Interviewer: The target is a DUF3240 domain-containing protein from Helicobacter, possibly just one domain of it, and the binder is an antibody Fv, numbered sequentially along each chain.

Target: MIMLDVYMRFEIKDNVIDLLLANGYDDFFFIEAKKYAAKNMLLSDEEQVSGRQNYAIIKLYLNDTAAGMLASLIKEEFKDVRVFAVECQPLAFFGM

Starting antibody: VH: QVQLVESGPGRVKPSQTLSLTCTVSGDPQMTRRYFENWIRQPAGKELEWIGRIDRKGNILYNPSLKSRVTISVDRSKNEFSLTLNSVTAADTAVYFCGRLHPQTFTFYWGQGTLVTVSS VL: AIQMTQSPSTLSASVGDRVTITCRASQDIKDDLAWYQQKPGKAPKLLIYDAFNLESGVPTRFSGSGSGTEFTLTISSLQPDDFASYYCQQQGEPITFGRGTKVEIK

Co-folded model of the target and the binder:
Amino acid sequence: MIMLDVYMRFEIKDNVIDLLLANGYDDFFFIEAKKYAAKNMLLSDEEQVSGRQNYAIIKLYLNDTAAGMLASLIKEEFKDVRVFAVECQPLAFFGM
Amino acid sequence: QVQLVESGPGRVKPSQTLSLTCTVSGDPQMTRRYFENWIRQPAGKELEWIGRIDRKGNILYNPSLKSRVTISVDRSKNEFSLTLNSVTAADTAVYFCGRLHPQTFTFYWGQGTLVTVSS
Amino acid sequence: AIQMTQSPSTLSASVGDRVTITCRASQDIKDDLAWYQQKPGKAPKLLIYDAFNLESGVPTRFSGSGSGTEFTLTISSLQPDDFASYYCQQQGEPITFGRGTKVEIK
């Protein structure tokens, strides 16, 4: 099983979610996050005061074939989205 | 809600062409989100995957059938089709259309239709 | 293509029995295995995907285990509704199925 972690600026989250749903990826978690950033990356007044950027993280669990297809799709459609793949074992794998 | 329904002749003569249509109802965008497949099962025998068409229209066939099979889609009608040439009695089976979930690679199946190859 | 070897071909059991069905893959498929139940004249129904994950609405007496090349479907206490044929599917491409296991009343 692969966990895909998809990191993006919060302002584009709905575009990424729309891409996922339009392509049949309908089982994922959405997480709001703050990313600490260098001073020159802080563009809004809120970011400049806090030292943080508003981020979103989407986590999906898929088989190896599906993970490769989705990662390629995201990289093709979005330049500023980071995708990480993590091999994982659910508790059911250990008979739990 | 969403239904996949196979239609076509129940009987085909040997050496002729078998043609089936799968109609997707209830959600016309299903054929654009999921991979559409054909699977068959001879009576009391194993399931055999025939092929699939992906969201972009790319087709993958079972190598054992590739020389005789054609799959096509008409997205304006939410239909996809199977053509199997030069049929014999060995092609007698229940034919299912099915949608393959792109995240799990598991099937949700149509009702199935029996096709008998006989004189 | 990845071949799936399923055993036994036929299994006789009584209501209340623990039933175990095995599926072997010709190469390592990690946890990419699904199980289906099929009753006569009906389409197969998904039970388990990714070797362990129970499909929504499937009774908890069904469970899956295994990884790599060997997988099992277990029915902890067989019910009258469970007399059916069972198939494994490897969840890659090209898609392949096991030959099936018929669970019959003893």

Where does it sit?

Designer: The heavy chain covers the target's loop from Gly24 to Asp27 and the helix bearing Thr65, Ala66 and Met69. The light chain meets the target's Met1, Asn63, Asp64 and residues near the C-terminus. All structures and binding effects here are computed from a model of the interface, not measured. Each mutant is compared with the template, the best design so far.

Interviewer: What does light aspartate 32 to glutamate do, in CDR-L1?

Designer: It is predicted to bind about the same, so the template stays. Both acids rest against the target's Asn63, near the like charge of Asp64. Glutamate adds hydrogen bonds to Thr65 and the Asp64 backbone, but others are lost at heavy Gln103 and light Gln91, perhaps cancelling the gain.

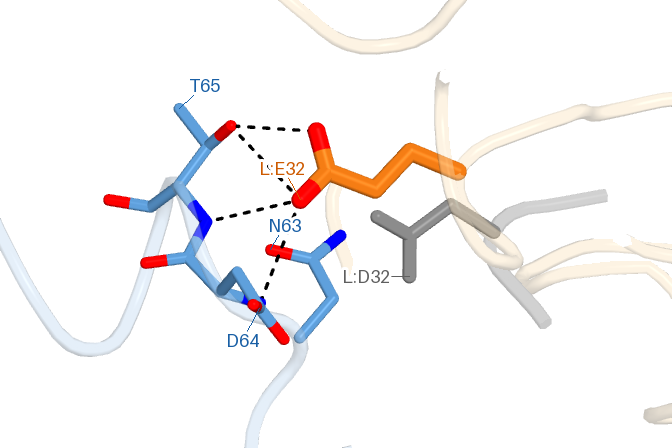
Light aspartate 32 to glutamate, with the old side chain gray, the new one orange, and target Asn63, Asp64 and Thr65 blue. Dashes in these pictures mark polar contacts in a single prediction; the text counts only contacts that most of the models share.

Interviewer: And light aspartate 50 to leucine, in CDR-L2?

Designer: That mutant is predicted to bind worse. The aspartate lies against the target's Met1. Leucine might seem a natural partner for methionine, but it yields no reliable pose, so the cause is unclear.

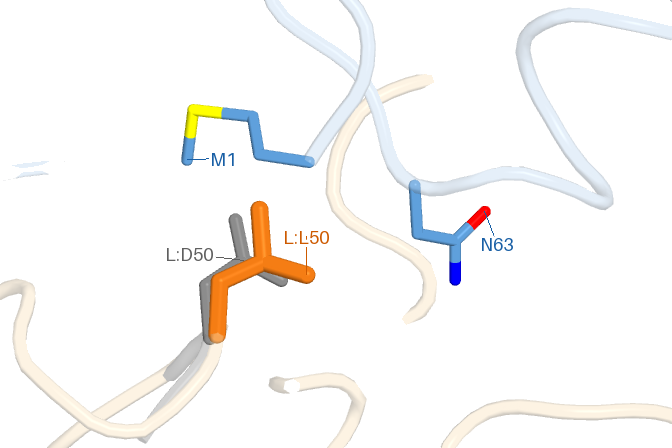
Light aspartate 50 to leucine, with target Met1 and Asn63.

Interviewer: What about light aspartate 32 to histidine?

Designer: It is predicted to bind far worse. The edit removes a negative charge beside the target's Asp64, but the model cannot place this mutant with confidence, leaving no contacts to interpret.

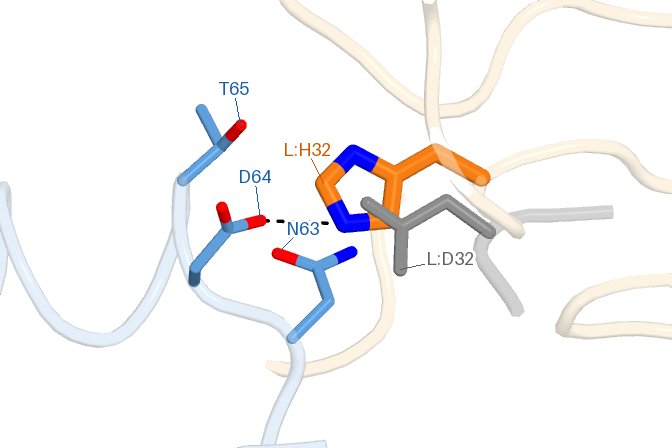
Light aspartate 32 to histidine, with target Asn63, Asp64 and Thr65.

Interviewer: And light aspartate 32 to tyrosine?

Designer: This one is predicted to bind worse. Tyrosine keeps the contact with the target's Asn63 and hydrogen bonds to Asp64 and the Met1 backbone, but light Asp31 and Asp50 lose their hold on Met1. The position seems to accommodate an acid more easily than a ring.

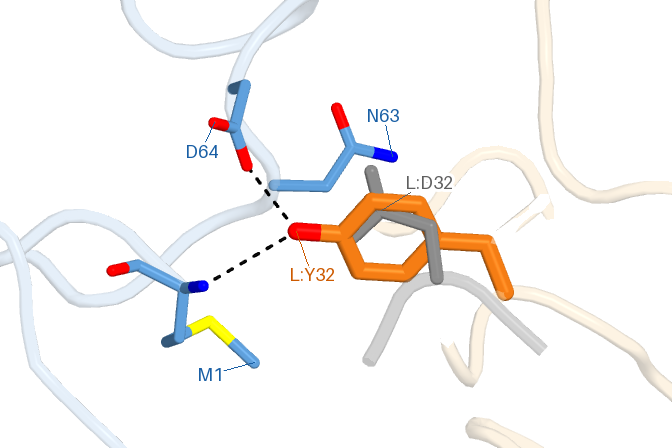
Light aspartate 32 to tyrosine, with target Met1, Asn63 and Asp64.

Interviewer: How does heavy threonine 104 to tyrosine fare, in CDR-H3?

Designer: It is predicted to bind better and becomes the template. Threonine only grazes the target's Asn63, whereas tyrosine lies against Asp27 and hydrogen bonds to it. Neighbouring heavy Gln103 and Phe105 also gain contacts, so the longer side chain probably helps seat the whole loop.

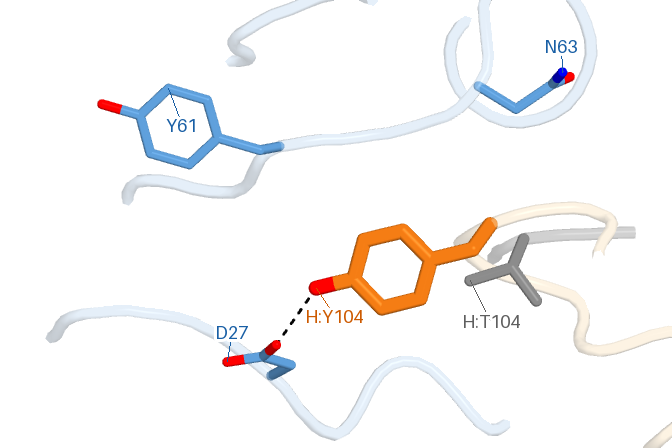
Heavy threonine 104 to tyrosine, with target Asp27, Tyr61 and Asn63.

Interviewer: In the same loop, heavy histidine 101 to tryptophan?

Designer: The mutant is predicted to bind far worse. Histidine skims the target's Gly24 and Asp26. Tryptophan hydrogen bonds to both, but heavy Phe105 loses Asn63 and Ala66, suggesting that the bulk unsettles the loop.

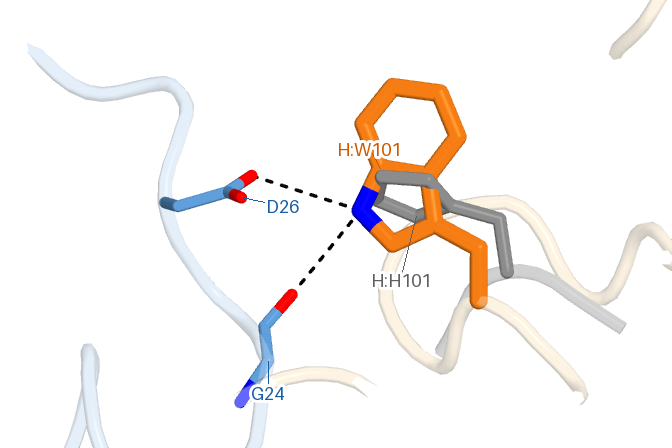
Heavy histidine 101 to tryptophan, with target Gly24 and Asp26.

Interviewer: What comes of light glycine 92 to aspartate, in CDR-L3?

Designer: It is predicted to bind better, so the template takes this edit too. Glycine hardly reaches the target's Thr65. Aspartate hydrogen bonds to it and nestles against Asn63, plausibly giving this polar patch a partner it lacked.

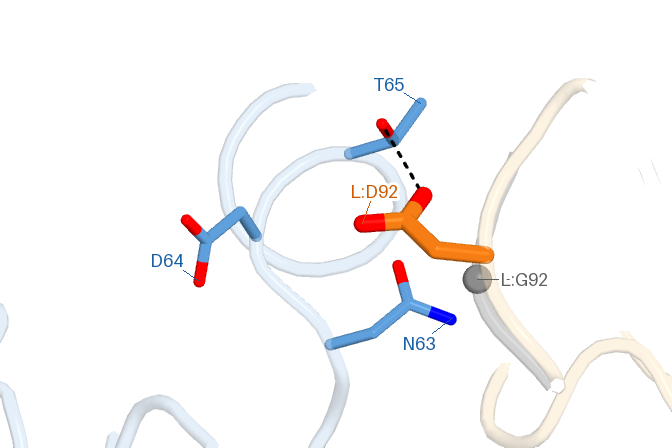
Light glycine 92 to aspartate, with target Asn63, Asp64 and Thr65, the old binder overlaid on the new pose.

Interviewer: And heavy histidine 101 to tyrosine?

Designer: That is predicted to bind worse. In the current template histidine hydrogen bonds to the target's Asp26. Tyrosine does too, but the pose shifts, heavy Phe105 leaves Asn63, and light Lys30 loses its salt bridge to Glu87. Like tryptophan, it may be too large.

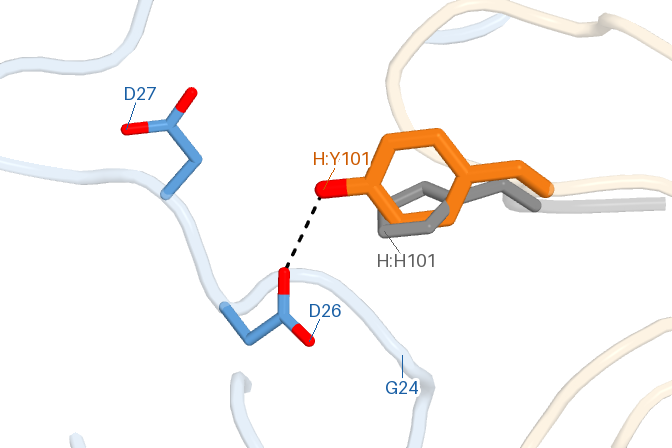
Heavy histidine 101 to tyrosine, with target Gly24, Asp26 and Asp27.

Interviewer: What about light glutamate 93 to arginine, in CDR-L3?

Designer: The charge reversal is predicted to bind far worse. Either residue only brushes the target's Thr65. Neighbouring light Asp92 slips off Asn63, but the contacts do not explain so large a drop.

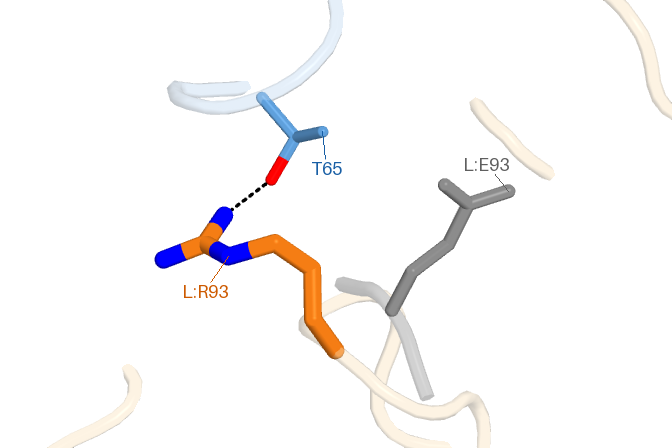
Light glutamate 93 to arginine, with target Thr65, the old binder overlaid on the new pose.

Interviewer: Heavy arginine 32 to glutamine, in CDR-H1?

Designer: It is predicted to bind worse. Arginine grazes the target's Ala22 and Asn23, glutamine only Ala22. Such faint contacts say little, though positive charge may suit the nearby acidic loop.

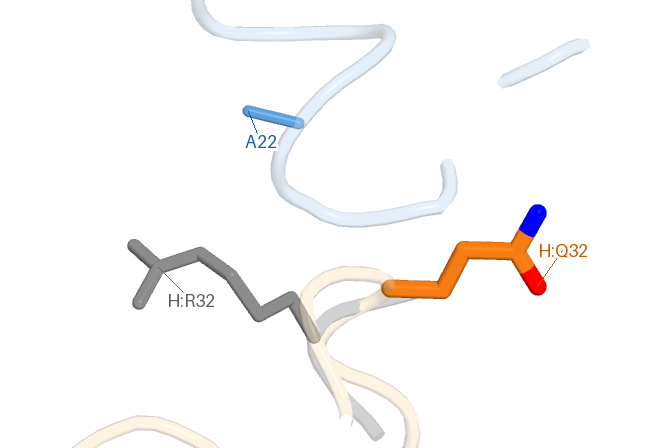
Heavy arginine 32 to glutamine, with target Ala22, the old binder overlaid on the new pose.

Interviewer: And in the framework, light tyrosine 49 to serine?

Designer: This mutant is predicted to bind worse. Tyrosine just reaches the target's Asp27, while serine makes no lasting contact. The pose moves, and light Gln91 and Asp92 let go of Asn63, so the ring may be propping up the interface.

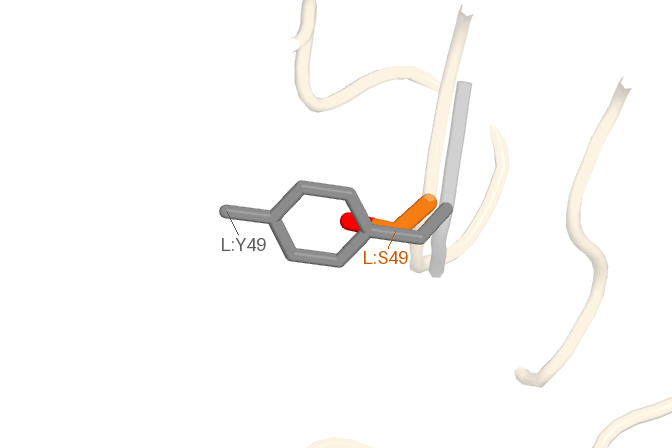
Light tyrosine 49 to serine, the old binder overlaid on the new pose, with no target residue near enough to draw.

Interviewer: What does heavy phenylalanine 105 to leucine do, in CDR-H3?

Designer: It is predicted to bind far worse. Phenylalanine spans the target's Asn63, Thr65 and Ala66. Leucine misses Asn63, and heavy His101 and Tyr104 lose contacts with Asp26 and Asp27. A broad, flat ring probably anchors the loop.

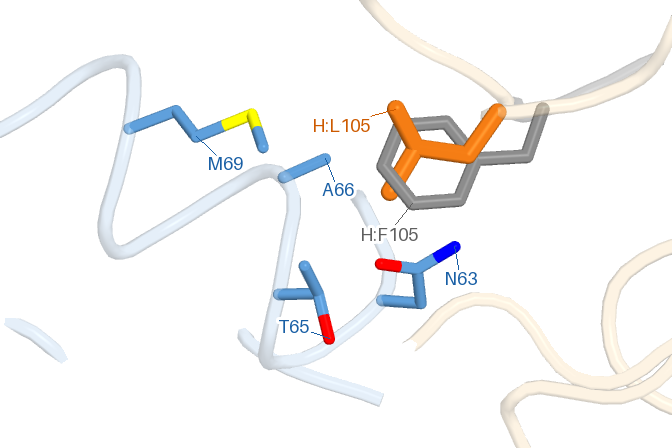
Heavy phenylalanine 105 to leucine, with target Asn63, Thr65, Ala66 and Met69.

Interviewer: And heavy phenylalanine 105 to tyrosine?

Designer: That is predicted to bind worse. The ring meets the same target residues, but its hydroxyl gains no hydrogen bond to them, and heavy Lys56 loses its salt bridge to Glu76. The spot seems to prefer a nonpolar ring.

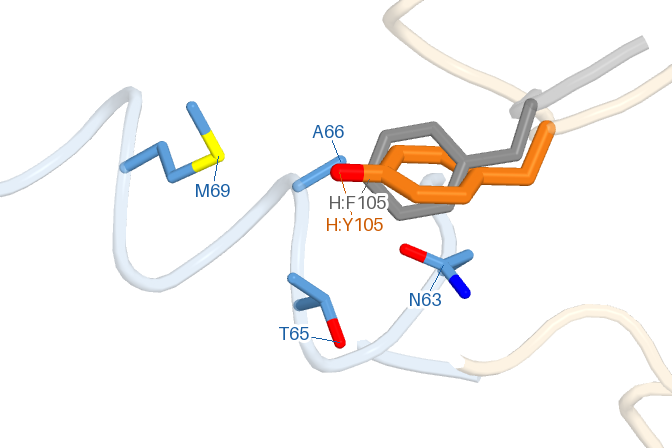
Heavy phenylalanine 105 to tyrosine, with target Asn63, Thr65, Ala66 and Met69.

Interviewer: Also in CDR-H3, heavy proline 102 to phenylalanine?

Designer: The mutant is predicted to bind far worse. Proline fits against the target's Gly24 and Tyr25, while phenylalanine gives no trustworthy pose. Proline's compactness or rigidity may be what matters.

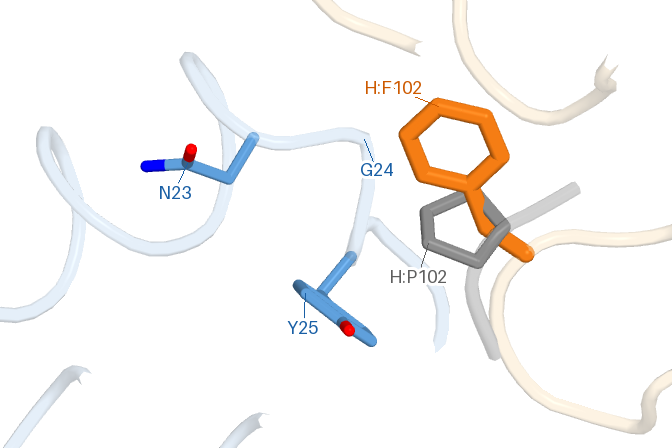
Heavy proline 102 to phenylalanine, with target Asn23, Gly24 and Tyr25.

Interviewer: How about heavy phenylalanine 35 to tryptophan, in CDR-H1?

Designer: It is predicted to bind better and becomes the template. Both rings lean on the target's Met69, but now heavy Arg33 reaches Ala22, and heavy Tyr34 meets Gly24 and hydrogen bonds to Asp26. The larger ring may position its neighbours well enough to outweigh contacts lost elsewhere.

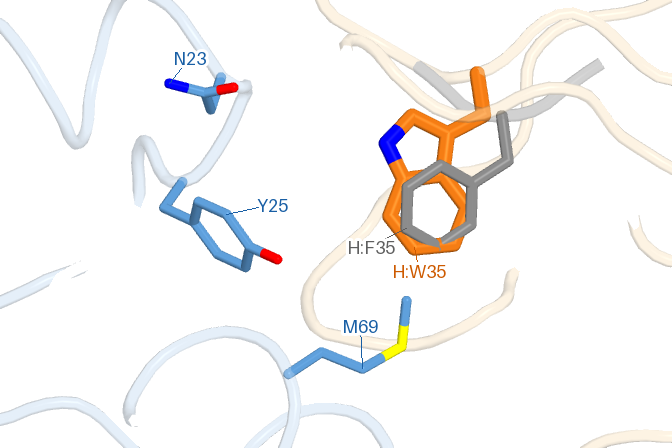
Heavy phenylalanine 35 to tryptophan, with target Asn23, Tyr25 and Met69.

Interviewer: And light aspartate 92 to threonine?

Designer: This one is predicted to bind worse. Aspartate's hydrogen bond to the target's Thr65 disappears, and threonine finds no stable partner. Like glycine, it lacks the carboxylate that seems to suit that hydroxyl.

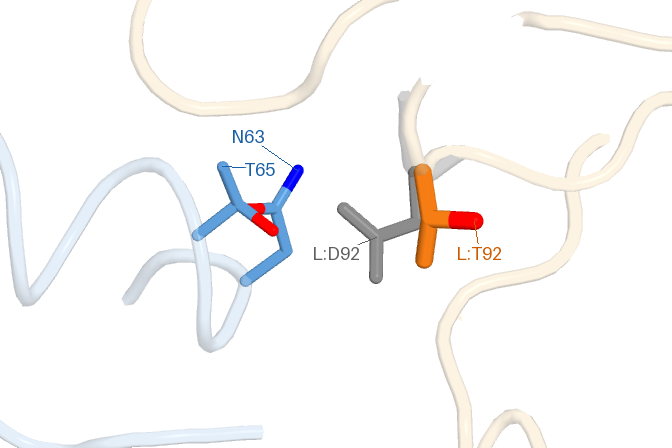
Light aspartate 92 to threonine, with target Asn63 and Thr65.

Interviewer: What about heavy arginine 33 to serine, in CDR-H1?

Designer: It is predicted to bind far worse. Serine keeps arginine's contact with the target's Ala22, adds a hydrogen bond to its backbone and touches Asn23. However, heavy Tyr34 leaves Gly24, Arg55 leaves Asn23, and Lys56 loses Glu76. Arginine's length or charge may support that wider arrangement.

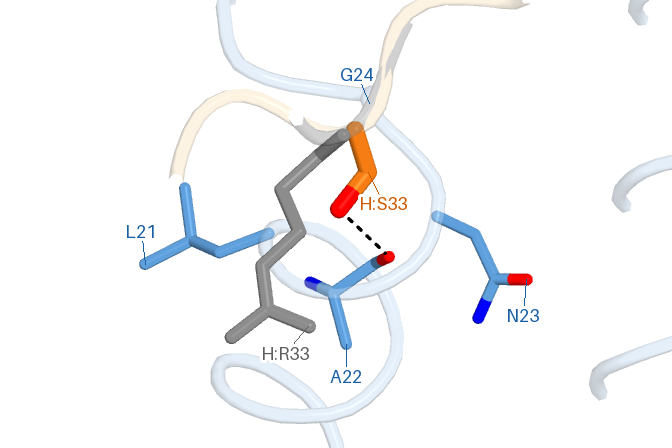
Heavy arginine 33 to serine, with target Leu21, Ala22, Asn23 and Gly24.

Interviewer: Next to it, heavy tyrosine 34 to arginine?

Designer: That mutant is predicted to bind worse. Tyrosine covers the target's Gly24 and hydrogen bonds to Asp26. Arginine could in principle pair with that acid, yet it settles on nothing, so the ring's shape probably counts for more than charge.

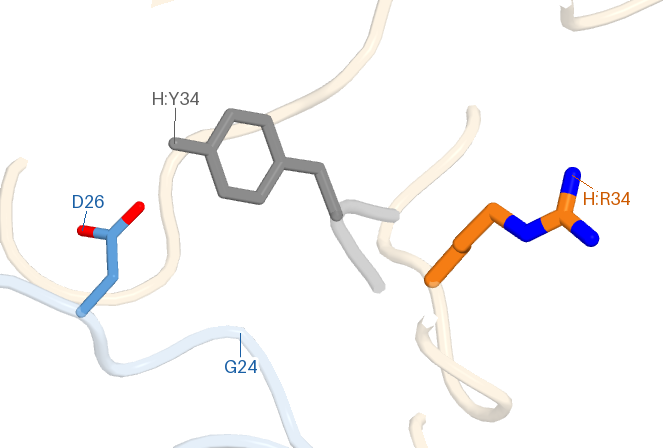
Heavy tyrosine 34 to arginine, with target Gly24 and Asp26.

Interviewer: Which design comes out best overall?

Designer: The one carrying heavy threonine 104 to tyrosine, light glycine 92 to aspartate and heavy phenylalanine 35 to tryptophan. It is predicted to bind far better than the start, with a confidently modelled interface.

Final antibody: VH: QVQLVESGPGRVKPSQTLSLTCTVSGDPQMTRRYWENWIRQPAGKELEWIGRIDRKGNILYNPSLKSRVTISVDRSKNEFSLTLNSVTAADTAVYFCGRLHPQYFTFYWGQGTLVTVSS VL: AIQMTQSPSTLSASVGDRVTITCRASQDIKDDLAWYQQKPGKAPKLLIYDAFNLESGVPTRFSGSGSGTEFTLTISSLQPDDFASYYCQQQDEPITFGRGTKVEIK

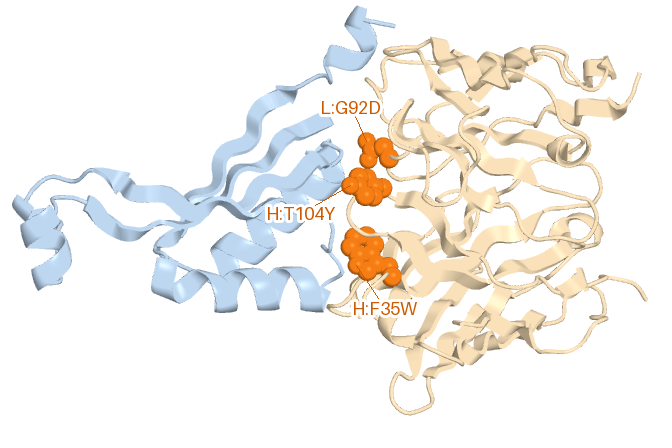
The final complex, with the target pale blue, the binder pale orange, and side chains that differ from the start as orange spheres.

Interviewer: So what does this target want from a binder?

Designer: The predictions favor hydrogen-bonding rings at its acidic loop: heavy Tyr34 and His101 for Asp26, and heavy Tyr104 for Asp27. Compact heavy Pro102 fits against Gly24 and Tyr25, with heavy Gln103 bonding to the loop's backbone. Along the helix, they favor heavy Phe105 over Thr65 and Ala66, heavy Trp35 on Met69, and light Asp92 bonded to Thr65. Salt bridges run from light Lys30 to Asp64 and Glu87, and from heavy Lys56 to Glu76.

They also favor keeping heavy Arg32 and Arg33, light Tyr49, and the acids at light 32, 50 and 93. Avoid larger rings at heavy 101 and 102, rings at light 32, and leucine or tyrosine at heavy 105. An added hydrogen bond is not expected to help much when neighbouring residues lose their grip.